# A nanobody against a Burkholderiales cytochrome c domain

A cysteine at the end of a helix, flanked by loops, marked the binding site on this cytochrome c domain-containing protein from Burkholderiales. All structures and binding outcomes here were computed, and none was measured.

Target sequence: MKHALLSLSWLPMLLLAACHDAPPPPPGDLDVARAETLRPADAQLAAKYERACLSCHGVRSAAPLTGFAPAWKPRLAQGAEVLLTHAREGFNGMPAKGLCSDCTDDDLRGLIAFMSGPTP

Starting nanobody: DVQLQESGGGSVQAGGSLTLSCTASGLDGIVVFSGWYRQAPGKERELIATIFFGDGTYYKDSVQGRFIITRDNTGDNTKSTVTLQMNRLKPEDTAVYYCNTNQLGKRRLTWGQGTRVTVSS

The predicted pose of the binder on its target:
């Protein structure tokens, strides 16, 4: 008499190491030093940047560093309107408008373009 | 002038817990963030946790779920205390831990002098 043994498939517990994009490298000292010097060319926009954005985006922090493309690439991939909405309304620890109460949407677009642009 | 003082470092066995504190004094504006970095021997200083204005947080993946950053929101407007609760510590967590902070409109970060954490297996 044959006993059919149901083979339990010993599926090794596949840790699904899903292939996913590596996290961006952190900024180095040179990236931070460069960010500390970058300013929008327009003087009024530069004043808004210094007052409201620089203290997070122009120094070491968890915020994406100004002029540091690896931090901005995944954000830019979300699209310009998403970035504007996040900046206007606040997102993931960024307060609404970065506490720039007098920034218009056009100011925010210009600030995002400045901070997310490639290094000169 | 803003001054930072870290405390709470020490030696602990793997699996243990420590609480670090960072007290800022001399504040004269809105604190936009405070953060914790660490530097292991022979390695670069790395960001591990941040608390933002409005209490949003960031954690490095290697500490997510084990470390908790909080801020004391009571008391004197010229002072602030930020804590880092470190649970389920591993030998890899051995480092000097530094806090930093920045206020709205300031161009230079304020850093503490560091507190040493040693985790033995």
């Amino acid at each position: 008499m044959k006993h059919a043994l149901l083979s339990l498939s010993w599926l090794p517990m596949l840790l699904l190491a899903a292939c996913h994009d590596a996290p961006p490298p952190p900024p180095g000292d040179l990236d931070v030093a460069r960010a500390e010097t970058l300013r929008p060319a327009d003087a009024q926009l530069a004043a808004k940047y210094e007052r409201a954005c620089l203290s997070c985006h122009g120094v070491r922090s968890a915020a994406p560093l100004t002029g540091f493309a690896p931090a901005w690439k995944p954000r830019l991939a979300q699209g310009a309107e998403v970035l504007l909405t996040h900046a206007r309304e606040g997102f993931n620890g960024m307060p609404a408008k970065g506490l720039c109460s007098d920034c218009t949407d056009d100011d925010l677009r210009g600030l995002i373009a400045f901070m997310s642009g490639p290094t000169p | 002038d803003v001054q930072l003082q870290e405390s709470g470092g020490g030696s602990v066995q793997a699996g243990g817990s420590l609480t670090l504190s960072c007290t800022a004094s001399g504040l004269d504006g809105i604190v936009v963030f405070s953060g914790w970095y660490r530097q292991a021997p022979g390695k670069e200083r790395e960001l591990i946790a941040t608390i933002f204005f409005g209490d949003g947080t960031y954690y490095k993946d290697s500490v997510q779920g084990r470390f908790i950053i909080t801020r004391d929101n009571t008391g004197d407007n010229t002072k602030s205390t930020v804590t880092l609760q470190m649970n389920r510590l591993k030998p890899e967590d051995t480092a000097v831990y530094y806090c930093n902070t920045n206020q709205l409109g300031k161009r230079r970060l304020t850093w503490g002098q560091g507190t040493r954490v040693t985790v033995s297996s």

Each chain is numbered sequentially, and residues belong to the nanobody unless labelled as the target's. Initially, CDR1 covered target C56, CDR2 lay against target A62, G93, P95 and L99, and CDR3 ran from the helix to target V59 and R60. Each trial modified the best design so far, called the template.

## The helix around target C56

Trial 1 introduced V32->D/N100->Q/Q103->W/R107->D, and predicted binding was greatly reduced. V32 had rested against target S55 and C56, where burying a carboxylate could be costly. No reliable pose emerged, however, so the cause remained open.

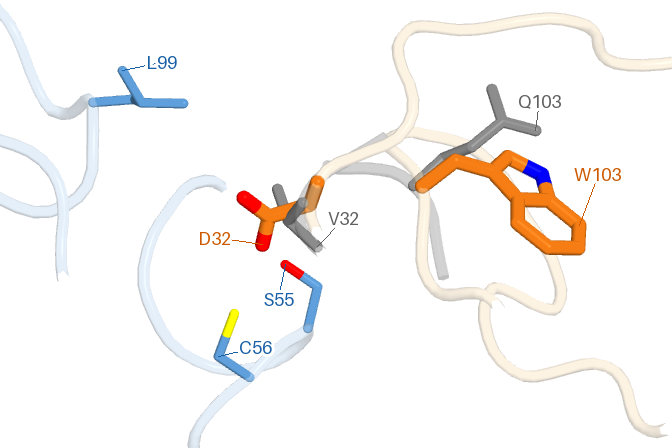
V32->D/Q103->W overlaid on the template pose near target S55, C56 and L99, with old side chains gray, new ones orange and target residues blue. These views use one predicted model apiece and draw its polar contacts as dashes; the description keeps to bonds found in a majority of the models.

## The target loop from V59 to A62

Carrying F52->S/L109->I, the modelled complex of trial 2 appeared less stable than the template. In CDR2, S52 kept target G93 but lost target A62, as did L47 and T50. In CDR3, I109 kept target V59 but lost target R60. Removing the aromatic ring may have loosened the surrounding cluster, although neither substitution was tested alone.

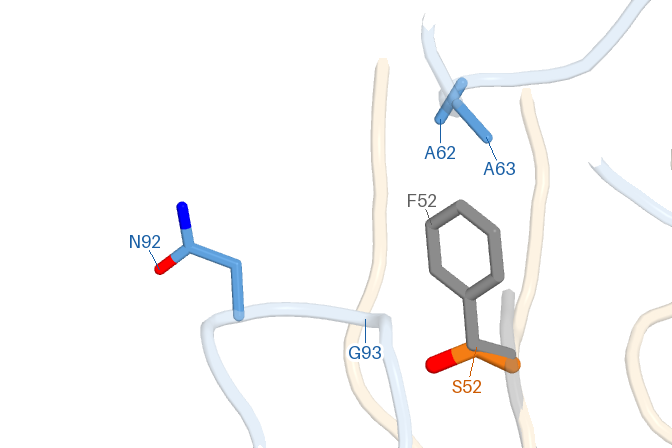
F52->S beside target A62, N92 and G93.

In trial 3, with Y58->E/L109->A present, predicted binding appeared enhanced. E58 only grazed target A62, where the CDR2 tyrosine had packed, and A109 retained target V59 while releasing target R60. Framework Y37 and CDR3 N100 gained hydrogen bonds to the backbone of target S61 and R60, respectively, and R108 formed a salt bridge with target E36. Smaller side chains perhaps let the loop settle against these polar partners. This variant became the template.

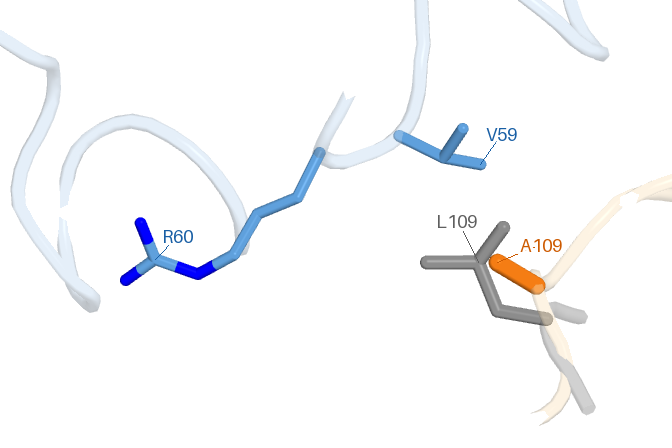
L109->A beside target V59 and R60.

## The patch around target L99

Trial 4 compared F52->Y/L104->M with the template, and the computed outcome was negative for binding. Y52 kept the phenylalanine's contacts, while M104 in CDR3 added target R51 to its existing partners, target A52 and L99. The contacts did not explain the decline.

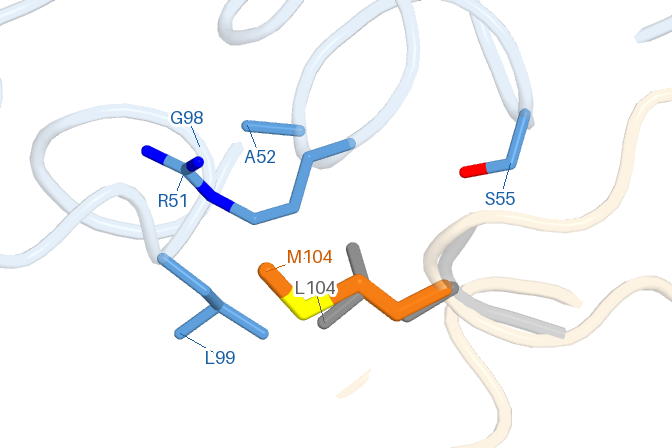
L104->M beside target R51, A52 and L99.

The G29->S/V32->M/S34->T/L104->Y variant of trial 5 was judged better in predicted binding. M32 reached beyond target C56 to target P95 and L99, a nonpolar patch suited to a long, flexible side chain. Y104 kept the leucine's contacts, added target R51 and hydrogen-bonded to the backbone of target L99. S29 and T34 made no persistent contact, so the gain plausibly came from the other two. All four substitutions entered the template.

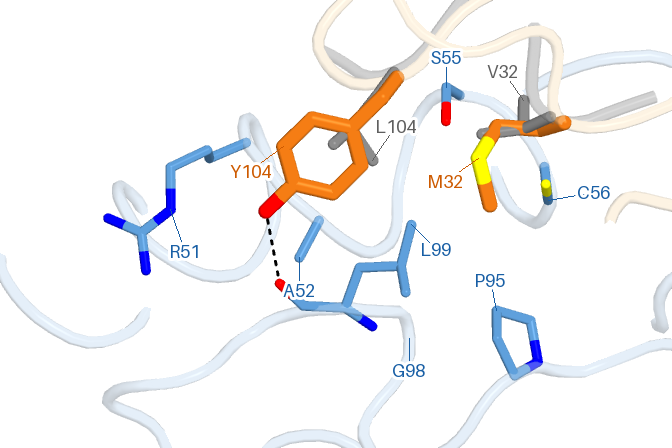
L104->Y/V32->M among target R51, C56, P95 and L99.

Trial 6 assessed F33->S/N100->Y/Y104->M/K106->Q, which was predicted to bind far less strongly than the template. Its placement was uncertain. The substitutions removed both the F33 ring, which had covered target C56, V59 and S61, and the newly acquired tyrosine.

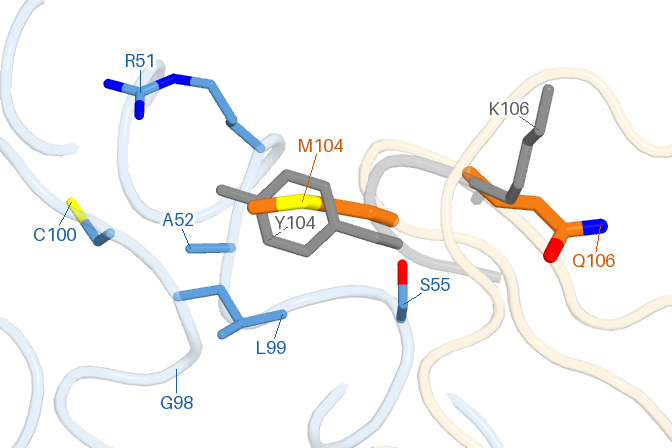
Y104->M/K106->Q near target R51, S55 and L99.

Predicted binding after M32->G/Y104->H/G105->P/K106->R, in trial 7, fell sharply, and no dependable pose remained. G105 had shared a backbone hydrogen bond with target R51. Proline, rigid and lacking an amide hydrogen, could have disrupted it, while glycine at 32 offered no side chain for packing.

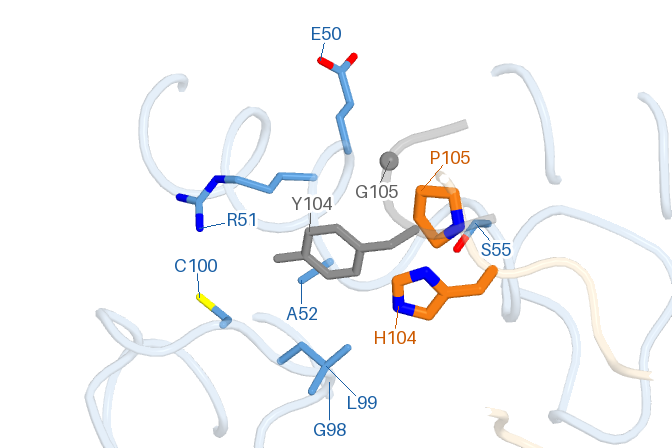
Y104->H/G105->P near target R51, A52 and L99.

## The surface between target S55 and A62

With T50->L/Q103->K/K106->N/A109->Y, the computed complex of trial 8 appeared much less stable. T50 had touched target A62, and A109 target V59. Larger replacements might have crowded that loop, but the geometry was too uncertain to tell.

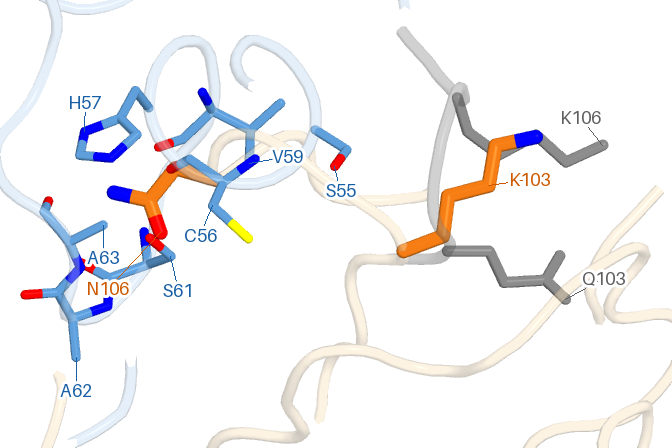
K106->N/Q103->K overlaid on the template pose near target S55, C56 and V59.

In the presence of I30->P/F33->I/F52->L/E58->L, modelled binding in trial 9 appeared greatly diminished. I30 had contacted target L99, and the two phenylalanines had spanned target C56, A62 and G93. No trustworthy pose resulted. Aliphatic side chains may have been poor replacements for flat rings, or proline may have distorted CDR1.

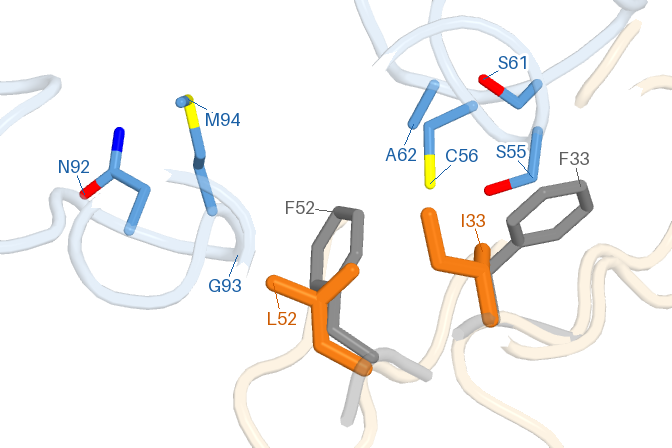
F33->I/F52->L overlaid on the template pose near target C56, A62 and G93.

For I30->T/N100->Q/N102->H/A109->W, trial 10 computed a strongly negative outcome. The asparagines had bonded to the backbone of target R60 and S55. Enlarging them along with A109 could have spoiled the fit of CDR3, though the new contacts could not be assigned.

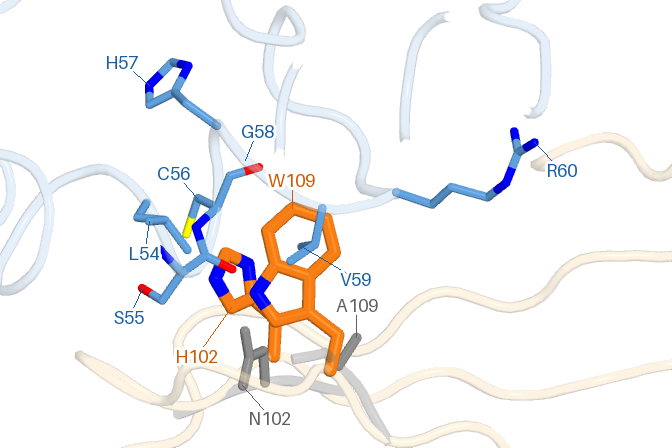
A109->W/N102->H overlaid on the template pose near target S55, V59 and R60.

## The edge at target P95

The F53->W/R108->I variant of trial 11 was judged far worse in predicted binding. W53 in CDR2 still met target P95 and L99, and I108 packed against target V59, which the arginine had only brushed. Elsewhere, F33 lost target V59, T50 lost target A62, and the Y37 hydrogen bond moved from target S61 to R60. This suggested that local packing had come at the expense of the wider fit.

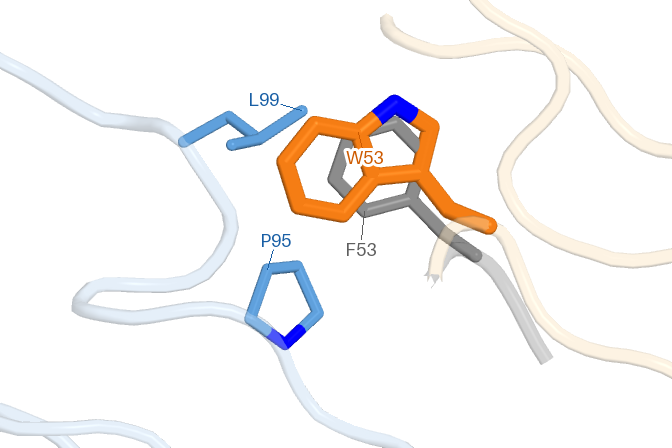
F53->W beside target P95 and L99.

## The target backbone and the rings around it

Trial 12 examined N100->D/N102->L, a variant expected to bind far more weakly than the template. It had no well-defined pose. Leucine cannot hydrogen-bond through its side chain, and charged aspartate cannot act as a donor, so the bonds to target S55 and R60 were likely compromised.

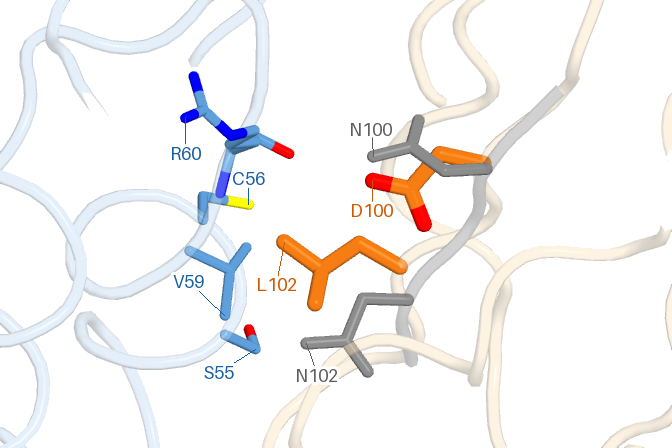
N102->L/N100->D overlaid on the template pose near target S55 and R60.

After M32->Y/E58->Y/Y104->F/R107->L in trial 13, computed binding was greatly reduced. Phenylalanine lacked the hydroxyl that presumably bonded to target L99, and leucine could not reproduce the salt bridge between R107 and target E50. These losses or the bulk at 32 could have mattered, but the pose was unresolved.

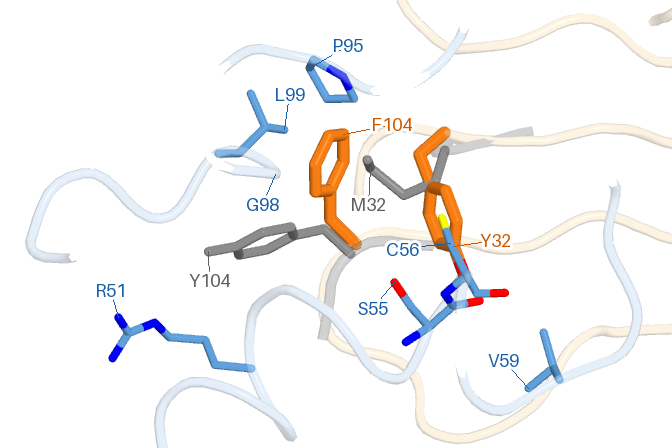
M32->Y/Y104->F overlaid on the template pose near target C56, P95 and L99.

Bearing F33->W/N100->R/G105->H/K106->R, the predicted complex of trial 14 appeared far less stable and had no reliable arrangement. Arginine at 100 would have put positive charge near target R60. Added bulk at 33 and 105 might also have disturbed the contacts with target C56 and R51.

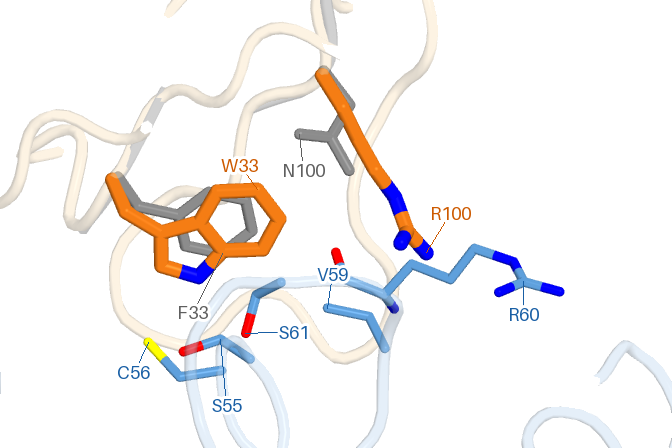
F33->W/N100->R overlaid on the template pose near target C56, V59 and R60.

With N100->Q/Q103->K present in trial 15, predicted binding appeared greatly diminished. Q100 kept the bond to the backbone of target R60, and K103, like the glutamine before it, hardly reached target S55. However, Y37 lost its bond to target S61, N102 its packing against target S55, and A109 its contact with target V59. The longer amide may have pushed the loop away, although the added charge could also have contributed.

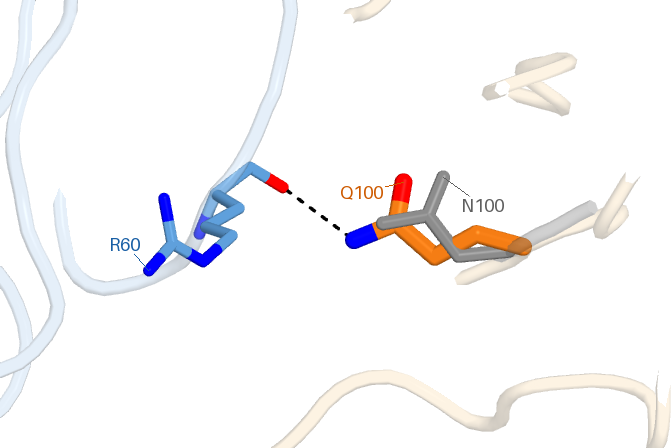
N100->Q beside target R60.

Trial 16 set F33->L/T50->M/Q103->Y/Y104->I against the template, with a strongly negative computed outcome. The rings that had met target C56 and L99 were both gone, and a longer side chain replaced the threonine facing target A62. Without a credible pose, these effects could not be separated.

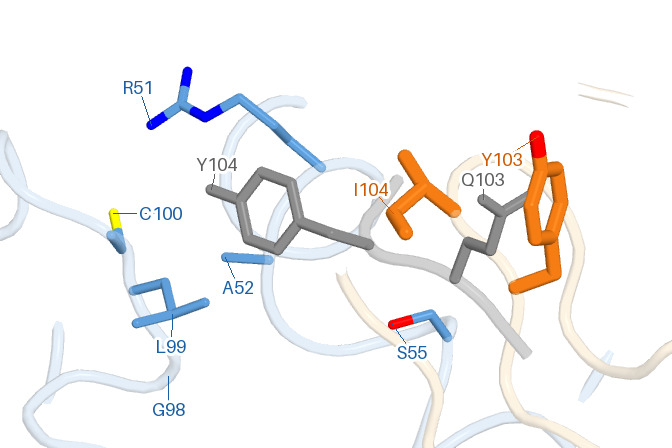
Y104->I/Q103->Y overlaid on the template pose near target R51, S55 and L99.

The F52->E/E58->N/G105->N/K106->I variant of trial 17 was judged much worse in modelled binding and could not be placed reliably. Glutamate seemed a poor match for target A62 and G93, which offered no countercharge. Losing glycine may also have strained the backbone bonded to target R51.

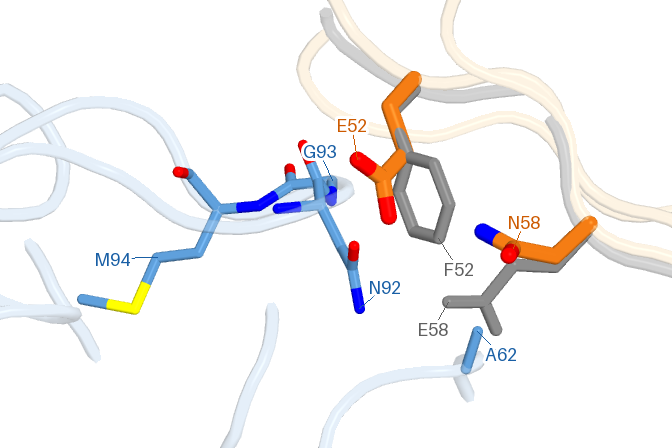
F52->E/E58->N overlaid on the template pose near target A62, N92 and G93.

## The whole interface

The best design was the trial 5 variant, which carried G29->S/V32->M/S34->T/Y58->E/L104->Y/L109->A relative to the start. It was predicted to bind far better than the starting nanobody, with a confidently modelled interface.

Final nanobody: DVQLQESGGGSVQAGGSLTLSCTASGLDSIVMFTGWYRQAPGKERELIATIFFGDGTEYKDSVQGRFIITRDNTGDNTKSTVTLQMNRLKPEDTAVYYCNTNQYGKRRATWGQGTRVTVSS

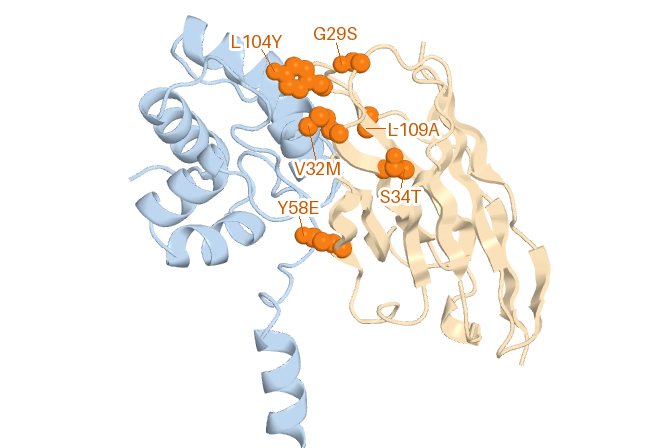
The final complex, with the target pale blue, the nanobody pale orange and side chains that differ from the start as orange spheres.

The predictions favored nonpolar cover across the site: M32 and F33 around target C56, F52 with L47 and T50 at target A62, and I30, M32 and F53 at target L99. At 104 they favored tyrosine, which combined packing with a hydrogen bond.

The favored polar contacts mostly addressed the target's backbone, through Y37, the short amides N100 and N102, and the main chain of G105. R107 added a salt bridge to target E50, and a small residue at 109 appeared to suit the loop at target V59.

The predictions argued against variants that replaced the phenylalanines, altered either asparagine, gave position 105 a side chain or crowded positions 50 and 109. Because substitutions always came in groups, each positional preference remained an inference.